A tyrosine lies two residues from the C-terminus of proteasome assembly chaperone 3, the target of this run, at the end of a helix. The binder was an antibody Fv. Every structure and every verdict on binding here came from computation, and nothing was measured.

Target sequence: MMEVQSTYPITKKGAVLLDGKHVDVALTTFEDRFLLVITQYQKFGTLVHVTRDNLPLDKREEIYSTRVLLGNDEPVTHVFARNIAKHVLKTHSKPLLLSIALEDYTPQVMKGIEKVIQDYLI

Starting Fv: VH: QVQLVQSGSEVKKPGASVKVSCKASGYTFTDYPISWVRQAPGQGLEWMGWINPNNGNTKYGNNLQGRVTVTTDTSTATAYMEVRSLTSDDTAVYYCARWLGPIIFHEDVVWGQGTLVTVSS VL: DVVMTQSPLSLPVTLGQPASISCRSSQSLSYSGVGSFLNWFQQRPGQSPRRLIYKESERDSGVPDRFSGSGSGTTFTLKISRVEAEDVGIYYCMQTLQEPLTFGQGTKVEIK

Predicted starting complex, target first:
């Protein structure tokens, strides 16, 4: 028997006001993955699975594979998911499950959410 | 249990510097920002700033930027706050707190016991 | 900076009676119409501050239910339904909308 001193799951929640609209952000860390929910009006939206590819023996940069599991598969969704993964998966090899429900993917909204994640959730 | 234990009280002369330590235990140090708050005798609370030990990001209060530096040593799970060019107005109890930051709704706000810094000539 | 203004600054109370502390912000702290970026702290004599209320009305773990928070937009209230001797201390509101985090001036609660 092994008593793991596990504190998982761990959830950090926040909200940000962007262009007069509230966006809820919740990062739950499990033993084997991250779950990140980014939502306006308490909707779940598009579900994206993100993995960090194994580094090869040569000098390849980190690559993040993104796959939409549910919802609209739009190019901006993949770009946003990769940008988030660069922060969340920087020092971890766990996959990221990302739920995004935003009215608009403006650069200001995306950067604002990334800053909240980077400064307060990671 | 999560604890923040601060260094002992200090007496300083004007113009000197003070560095207060805040040792964390009972959790993964790099998972949570550390904030600093001070309280002059008979006065209210003043937020000084914070540091995220995971990436080194910092923010400071408007009136303290330039004289205050916050740092961490992740190998010892310790946060530090230094105030330079002390004046008598800097006499206060200095607190560290885990997760006292904007926009975050976490039930685990934990405070250090406070460190009295007295600045007198 | 968001300015937080408390009233009263001194609140003498009678044991067993209700008490009420007001806090006003210089800008809206609303969060989705359900809560606000507003915390309440209690500081008993000689102790570190203790969070009582977060998100305007949510009691922190271990906080007695005689403490309640309410408000909207820019105006917030902390209520103690029946004051006990252990409630003596200074109470602060604090906004968490943006940095720098700012506190009200404090309300000193004392027994008459």
């Amino acid at each position: 028997m092994m008593e793991v001193q596990s504190t998982y799951p761990i959830t950090k929640k926040g909200a940000v006001l962007l262009d007069g609209k509230h966006v809820d952000v919740a990062l739950t860390t499990f033993e084997d993955r991250f779950l990140l929910v980014i939502t306006q009006y308490q909707k779940f939206g598009t579900l994206v699975h993100v993995t960090r590819d194994n580094l090869p023996l040569d000098k390849r940069e980190e690559i993040y594979s993104t796959r939409v599991l549910l919802g609209n598969d739009e190019p901006v969704t993949h770009v946003f998911a990769r940008n988030i993964a660069k922060h969340v998966l920087k020092t971890h090899s766990k996959p990221l499950l990302l739920s995004i429900a935003l009215e608009d993917y403006t650069p200001q909204v995306m950067k604002g959410i990334e800053k909240v994640i980077q400064d307060y959730l990671i | 249990q999560v604890q923040l234990v601060q260094s002992g009280s200090e007496v300083k002369k004007p113009g000197a510097s003070v560095k207060v330590s805040c040792k964390a235990s009972g959790y993964t140090f790099t998972d949570y920002p550390i904030s600093w708050v001070r309280q002059a005798p008979g006065q209210g609370l003043e937020w000084m700033g914070w540091i995220n030990p995971n990436n080194g990001n910092t923010k400071y209060g408007n009136n303290l930027q330039g004289r205050v530096t916050v740092t961490t040593d992740t190998s010892t799970a310790t946060a530090y706050m230094e105030v330079r060019s002390l004046t008598s107005d800097d006499t206060a109890v200095y607190y560290c707190a885990r997760w006292l930051g904007p926009i975050i709704f976490h039930e685990d706000v934990v405070w250090g016991q406070g460190t009295l810094v007295t600045v007198s000539s | 900076d968001v300015v937080m203004t408390q009233s009263p600054l001194s609140l003498p109370v009678t044991l067993g009676q209700p008490a009420s502390i007001s806090c006003r912000s210089s800008q809206s702290l609303s969060y989705s119409g359900v809560g606000s970026f507003l915390n309440w702290f209690q500081q008993r004599p000689g102790q570190s501050p203790r969070r009582l209320i977060y998100k305007e009305s949510e009691r922190d773990s271990g906080v007695p239910d005689r403490f309640s928070g309410s408000g909207s937009g820019t105006t917030f209230t902390l209520k103690i339904s029946r004051v006990e001797a252990e409630d003596v201390g200074i109470y602060y509101c604090m906004q968490t909308l943006q940095e720098p985090l700012t506190f009200g001036q404090g309300t000193k609660v004392e027994i008459k």

Numbering is sequential along each chain and follows no antibody scheme. Antibody residues are marked heavy-chain or light-chain, and all others are the target's. The starting Fv, which the prediction could not place reliably on the target, was the first lead.

## Candidate 1

The substitutions were heavy-chain D31Y and Y32P in CDR-H1 and light-chain S30A and S32G in CDR-L1. The old residues had no assignable contacts. In the presence of these four, predicted binding appeared diminished, and the starting Fv remained the current lead. The variant's placement was also uncertain, so contacts offered no explanation.

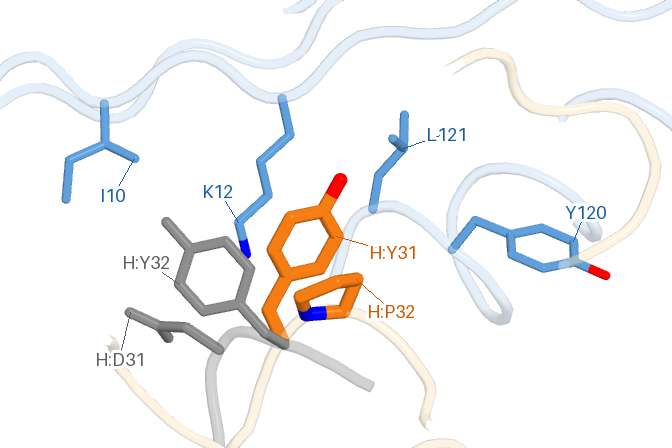
Heavy-chain D31Y and Y32P with target Ile10, Lys12 and Tyr120, showing old side chains in gray, new ones in orange and target residues in blue. These views use one predicted model apiece and draw its polar contacts as dashes; the text counts only contacts that most of the models share.

## Candidate 2

Heavy-chain N55G (CDR-H2) and F105L (CDR-H3) were combined with light-chain Y31F and F37D (CDR-L1), again at positions without known partners. Next to the current lead, this variant was predicted to bind worse, and it was dropped. No dependable complex emerged to show why.

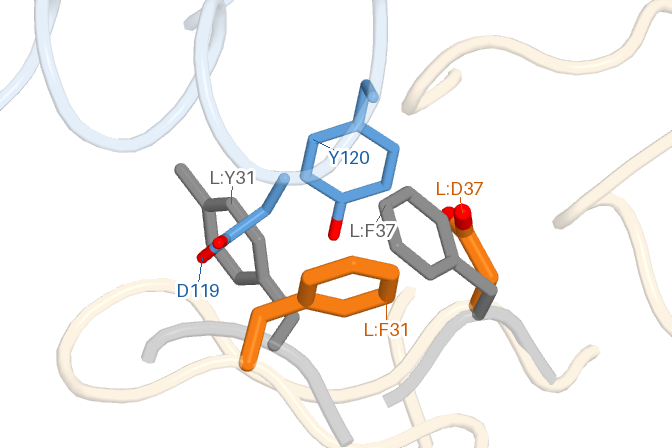
Light-chain Y31F and F37D with target Asp119 and Tyr120, the old binder overlaid on the new pose.

## Candidate 3

Heavy-chain E107Q removed a charge from CDR-H3, and light-chain Y31E added one to CDR-L1. Neither old residue had a defined contact. Here the pair raised predicted binding, and the variant became the current lead.

The Fv now settled onto the target. Heavy-chain Gln107 hydrogen-bonded to the Thr11 backbone, while light-chain Glu31 lay against Lys21 and His22 and hydrogen-bonded to the His22 backbone. A carboxylate plausibly suited that basic patch, although the two contributions could not be separated.

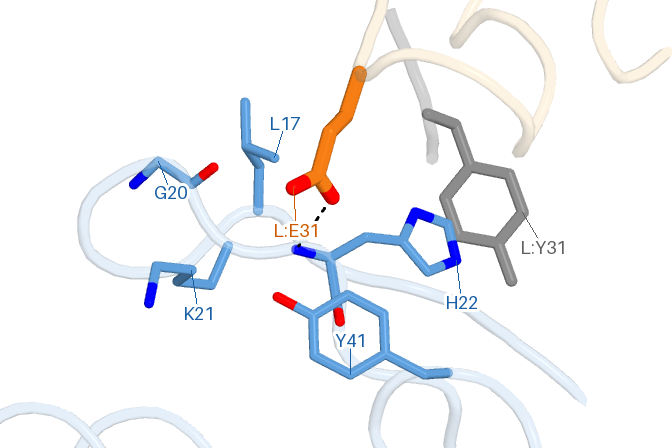
Light-chain Y31E with target Lys21, His22 and Tyr41, the old binder overlaid on the new pose.

## Candidate 4

Heavy-chain Y32L replaced a tyrosine that grazed Ile10 and Lys12. Heavy-chain N52D, in CDR-H2, replaced an asparagine hydrogen-bonded to the backbone of Gln118, Asp119 and Ile122. The variant was expected to bind far less tightly than the current lead and was discarded.

It had no reliable docking. Aspartate cannot donate hydrogen bonds as an amide does, and its charge may have been unwelcome beside Asp119 and the target's C-terminus.

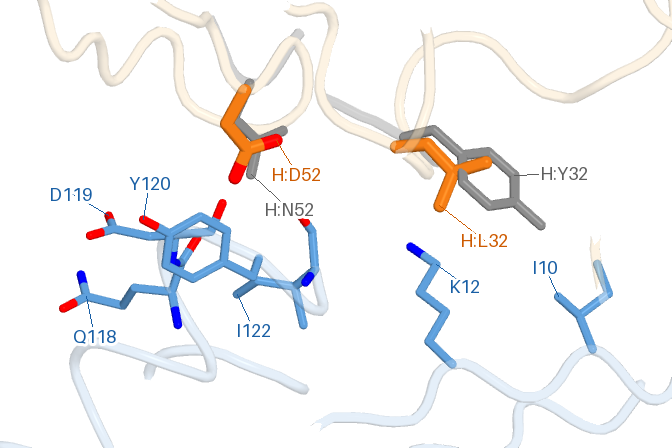
Heavy-chain N52D and Y32L, overlaid on the earlier pose, with target Lys12, Gln118, Asp119 and Ile122.

## Candidate 5

Light-chain F37I altered a ring resting on Ala15 and Val16, and light-chain L97Y altered a CDR-L3 leucine resting on Leu17. What the pair produced was much weaker predicted binding, so the lead stood. The complex became uncertain, perhaps because this hydrophobic stretch of strand required a close match in shape.

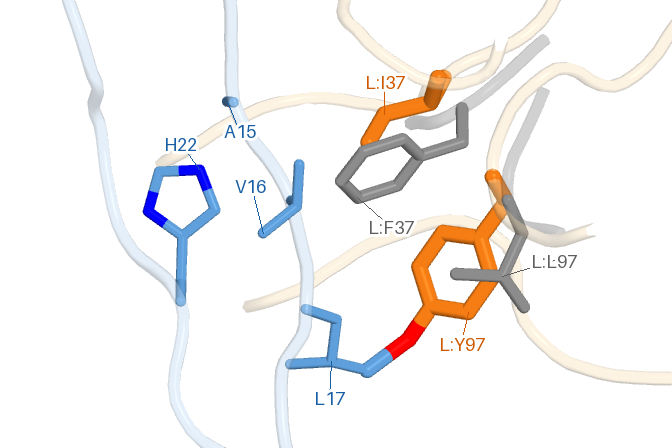
Light-chain F37I and L97Y with target Ala15, Val16 and Leu17.

## Candidate 6

This candidate carried heavy-chain N54K and light-chain E31D, V34L and E99Y. Heavy-chain Asn54 had touched Ile122. Light-chain Glu31 had engaged Lys21 and His22, light-chain Val34 had touched His22, and light-chain Glu99 had hydrogen-bonded to Tyr120.

With these substitutions, modelled binding appeared greatly diminished, and none was kept. No trustworthy pose remained. Aspartate may have been too short to reach the His22 backbone, but any of the four could have been responsible.

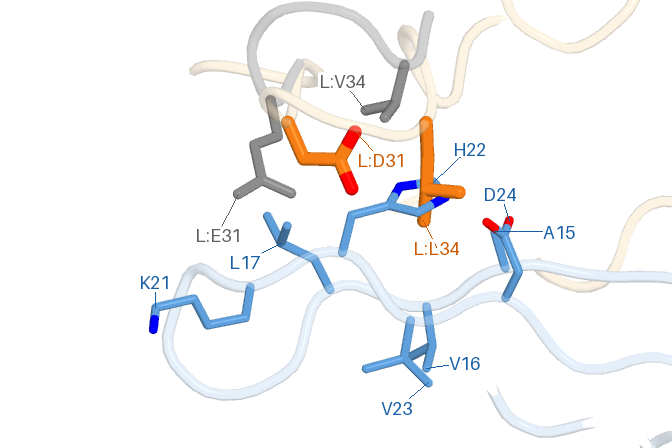
Light-chain E31D and V34L, overlaid on the earlier pose, with target Lys21 and His22.

## Candidate 7

Heavy-chain I103T, F105W and Q107W in CDR-H3 came with light-chain E31Y. Heavy-chain Ile103 had contacted Gly14, Ala15 and Tyr120, and heavy-chain Phe105 had contacted Tyr120. The other two positions had supplied the hydrogen bonds to Thr11 and His22.

Against the current lead, the variant bound far worse in the prediction and was set aside. It could not be placed with confidence. Both substitutions from candidate 3 had been overwritten, and the added bulk may have crowded the loop.

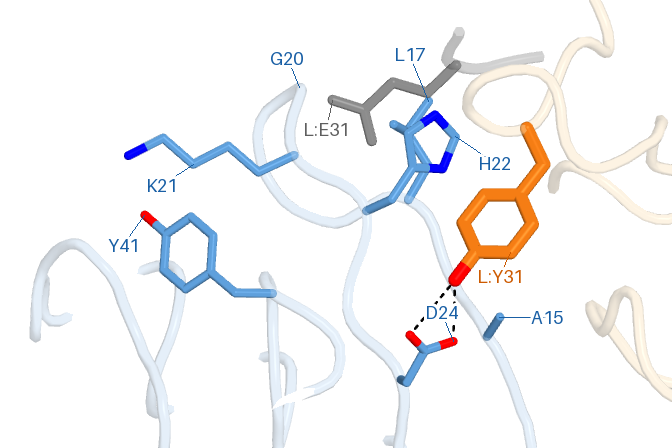
Light-chain E31Y with target Lys21, His22 and Tyr41.

## Candidate 8

Heavy-chain G26S, P33H and I104F changed residues that only brushed the target, at Val4, at Asp119 and Tyr120, and at Lys13 to Ala15, respectively. Light-chain L97R changed the partner of Leu17. Here the set sharply lowered computed binding, leaving the lead unchanged.

The binding mode was no longer defined. Arginine was probably a poor partner for a leucine, and the new rings may have lacked room.

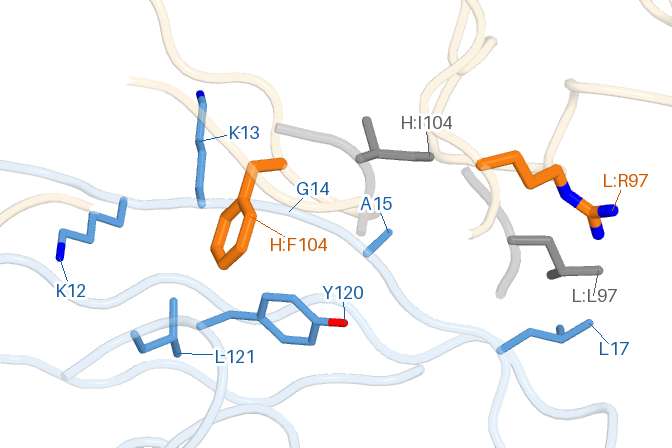
Heavy-chain I104F and light-chain L97R with target Lys13, Ala15, Leu17 and Tyr120.

## Candidate 9

Heavy-chain W99Y changed a CDR-H3 tryptophan lying against Lys12 and Tyr120, and light-chain V34T changed the valine against His22. The variant was expected to bind more tightly than the current lead, and it took over that role.

Heavy-chain Tyr99 kept the Lys12 contact and hydrogen-bonded to the Tyr120 backbone. Light-chain Thr34, similar to valine in shape, stayed against His22, and heavy-chain Phe105 gained contact with Ala15. The new hydrogen bond may have helped, but neither substitution was tested alone.

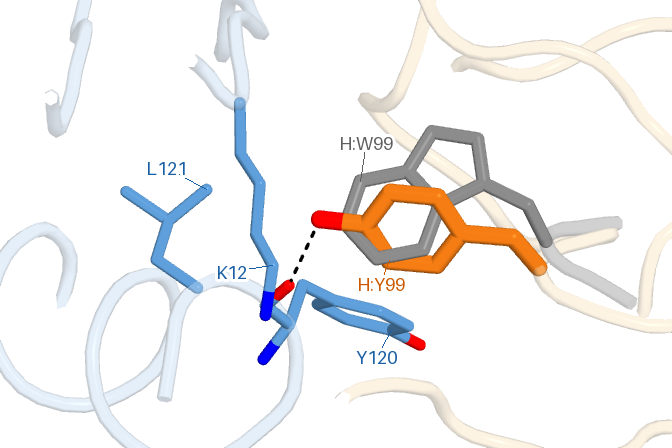
Heavy-chain W99Y with target Lys12, Tyr120 and Leu121.

## Candidate 10

Heavy-chain G26D, Y32L and I104A were joined by light-chain L97E. The glycine had no lasting contact, while the other three had rested on Lys12, Tyr120 and Leu17, respectively. The result was weaker predicted binding, and the lead was retained.

Heavy-chain Asp26 found no steady partner, and light-chain Glu97 only skimmed Leu17. Heavy-chain Leu32 still met Lys12, which cast suspicion on N52D in candidate 4. Heavy-chain Ala104 left Tyr120 and took over the backbone hydrogen bond with Ala15 from heavy-chain Ile103, suggesting that the loop had slipped. Heavy-chain Tyr99 lost its bond to Tyr120, and heavy-chain Phe105 left Ala15. New hydrogen bonds from heavy-chain Asn54 to Ile122 and light-chain Thr34 to His22 apparently did not compensate.

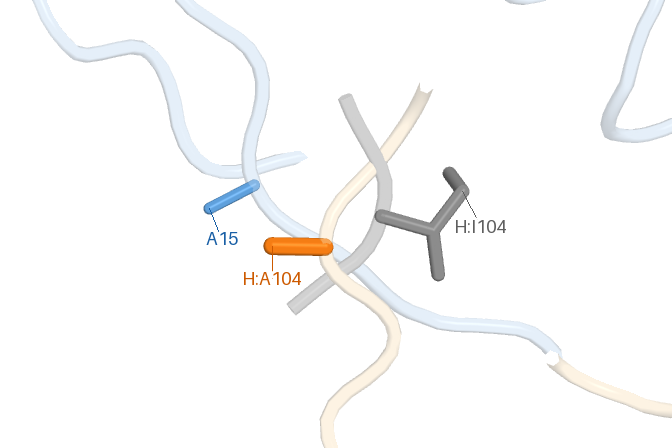
Heavy-chain I104A with target Ala15, the old binder overlaid on the new pose.

## Candidate 11

Heavy-chain G26R and Y27H changed CDR-H1 residues that had no persistent target contact. In their presence, predicted binding appeared diminished, and neither was carried forward.

Heavy-chain Arg26 stayed unengaged and heavy-chain His27 grazed Val4. Heavy-chain Asn54 gained a hydrogen bond to the Ile122 backbone, but heavy-chain Tyr99 and Ile103 lost theirs to Tyr120 and Ala15, and heavy-chain Ile104 left Tyr120. The effect seemed indirect, possibly through altered loop support.

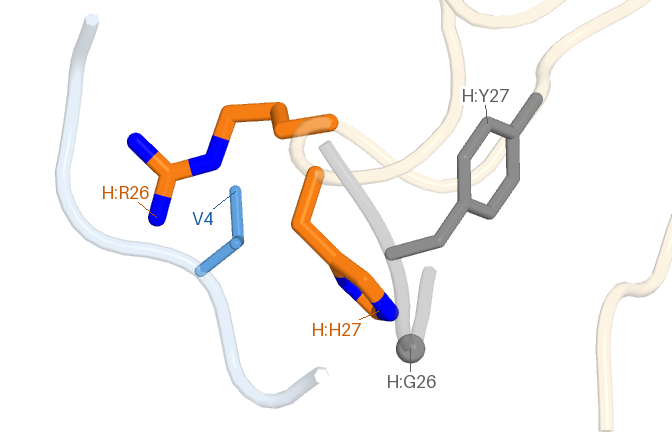
Heavy-chain Y27H and G26R with target Val4.

## Candidate 12

Heavy-chain I103L changed a residue that paired its backbone with Ala15 and nestled among Ala15, Val16, Val116 and Tyr120. Light-chain T34V restored valine beside His22. Next to the current lead, the variant was predicted to bind far worse, and it was not kept.

No credible pose survived. Since that valine had been compatible with docking in candidate 3, I103L was the likelier cause. Isoleucine's β-branching may have suited both the strand-like backbone and the pocket.

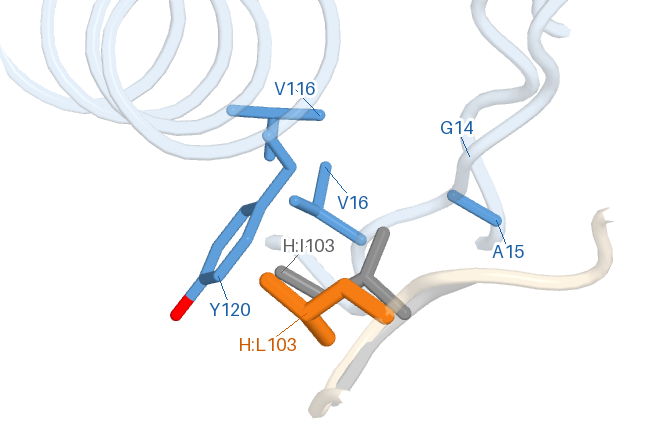
Heavy-chain I103L with target Ala15, Val16, Val116 and Tyr120.

## Candidate 13

The substitutions were heavy-chain N57K, F105Q and H106Y with light-chain F37I. Heavy-chain Asn57 had hydrogen-bonded to Asp119, and heavy-chain His106 had touched Lys13. Heavy-chain Phe105 had paired its backbone with Lys13 and covered Gly14 and Ala15, while light-chain Phe37 had spanned Ala15 to Leu17 and His22.

Here the four greatly lowered modelled binding, and the lead held. The Fv's position became unresolved, plausibly because two rings had been taken off the same strand.

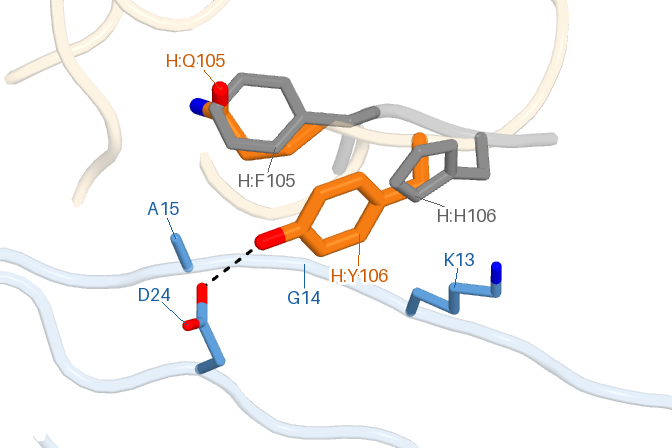
Heavy-chain H106Y and F105Q with target Lys13, Gly14 and Ala15.

## Candidate 14

Heavy-chain D31I, P33N, Y99W and H106N came together. The aspartate's backbone had hydrogen-bonded to Lys12, and the proline had brushed Asp119. The tyrosine had engaged Lys12 and the Tyr120 backbone, and the histidine had touched Lys13. The variant was expected to bind far more tightly than the current lead, and replaced it.

Heavy-chain Ile31 kept the Lys12 bond and added hydrophobic contact with Ile10. Heavy-chain Asn33 and Asn106 hydrogen-bonded to the backbones of Asp119 and Lys13, respectively, and heavy-chain Trp99 lay against Tyr120. The backbone of heavy-chain Thr28 gained a bond to Ser6, while heavy-chain Lys59 lost its salt bridge with Asp119. The added contacts probably outweighed the losses, and the tyrosine from candidate 9 proved dispensable in this setting.

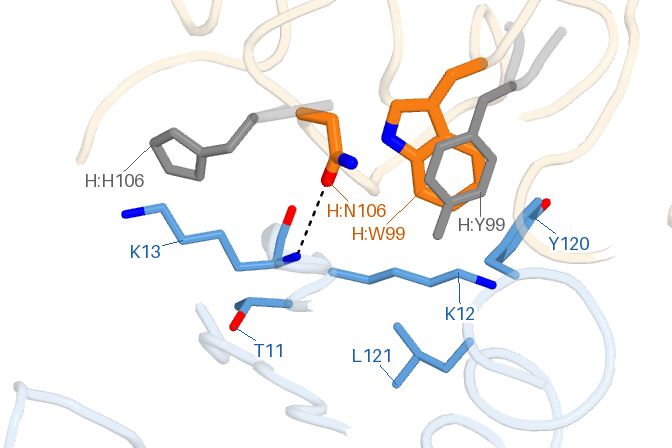
Heavy-chain H106N and Y99W with target Lys12, Lys13 and Tyr120.

## Candidate 15

Heavy-chain N52Y replaced the amide bonded to the Asp119 and Ile122 backbones. Light-chain K55W replaced a CDR-L2 lysine in light contact with Ala15 and His22. What they produced was much weaker computed binding, and both were dropped.

The docking became unreliable. As in candidate 4, losing a small amide at the target's C-terminus was a plausible cause, though the tryptophan could also have interfered.

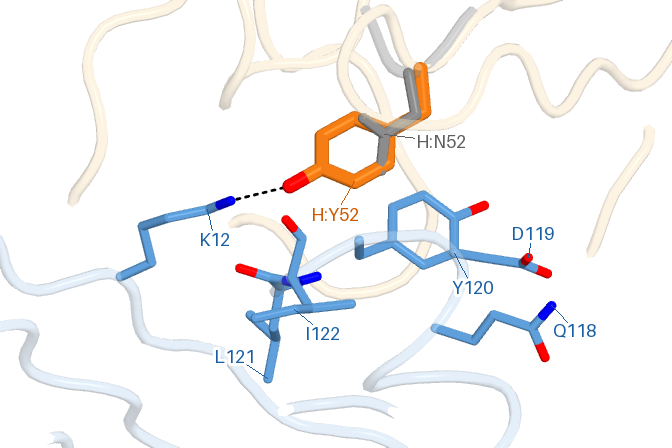
Heavy-chain N52Y with target Gln118, Asp119 and Ile122.

## Candidate 16

Heavy-chain N55D changed an asparagine hydrogen-bonded to the Gln118 backbone, and heavy-chain P102A changed a CDR-H3 proline lying against Tyr120. With this pair, predicted binding appeared greatly diminished, and the lead stayed.

No convincing complex formed. Aspartate may have been unable to bond to a backbone carbonyl, and alanine may have loosened the loop while covering less of Tyr120.

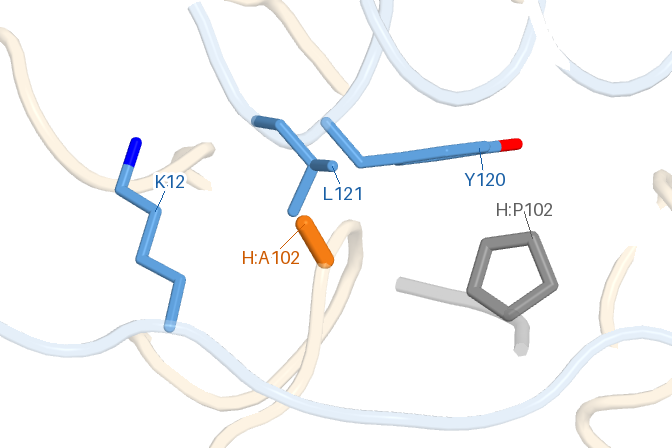
Heavy-chain P102A, overlaid on the earlier pose, with target Lys12, Tyr120 and Leu121.

## What the predictions favored

Candidate 14 was the best design, predicted to bind far better than the start, with a moderately confident interface. It carried heavy-chain D31I, P33N, H106N and E107Q and light-chain Y31E and V34T.

Final Fv: VH: QVQLVQSGSEVKKPGASVKVSCKASGYTFTIYNISWVRQAPGQGLEWMGWINPNNGNTKYGNNLQGRVTVTTDTSTATAYMEVRSLTSDDTAVYYCARWLGPIIFNQDVVWGQGTLVTVSS VL: DVVMTQSPLSLPVTLGQPASISCRSSQSLSESGTGSFLNWFQQRPGQSPRRLIYKESERDSGVPDRFSGSGSGTTFTLKISRVEAEDVGIYYCMQTLQEPLTFGQGTKVEIK

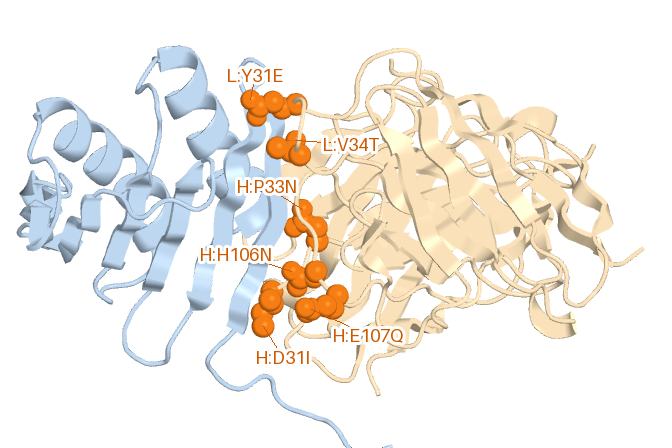
The final complex, with the target pale blue, the binder pale orange and side chains that differ from the start as orange spheres.

Because substitutions always came in groups, preferences at single positions remained inferences. The predictions favored a hydrophobic enclosure for Tyr120, built from heavy-chain Trp50, Trp99, Pro102, Ile103 and Ile104, with a hydrogen bond from light-chain Glu99. Along the Lys13 to Leu17 strand, they favored backbone pairing by heavy-chain Ile103 and Phe105 and nonpolar cover from light-chain Phe37 and Leu97.

Small neutral amides suited the target's exposed backbone, with heavy-chain Asn33, Asn52 and Asn55 at the C-terminal end and heavy-chain Asn106 at Lys13. Heavy-chain Asn57 bonded to Asp119. At the edges, the models favored hydrophobic heavy-chain Ile31 against Ile10, compact light-chain Thr34 against His22, and light-chain Glu31 reaching Lys21, His22 and Tyr41. Heavy-chain Lys59 sat near the like charge of Lys115, a possible liability left untested.

The predictions disfavored variants that put acidic or bulky residues in place of the CDR-H2 asparagines, charge opposite Leu17, or isoleucine in place of light-chain Phe37. They also argued against reshaping heavy-chain positions 102 to 105, where even a swap of isoleucine for leucine accompanied loss of the modelled pose.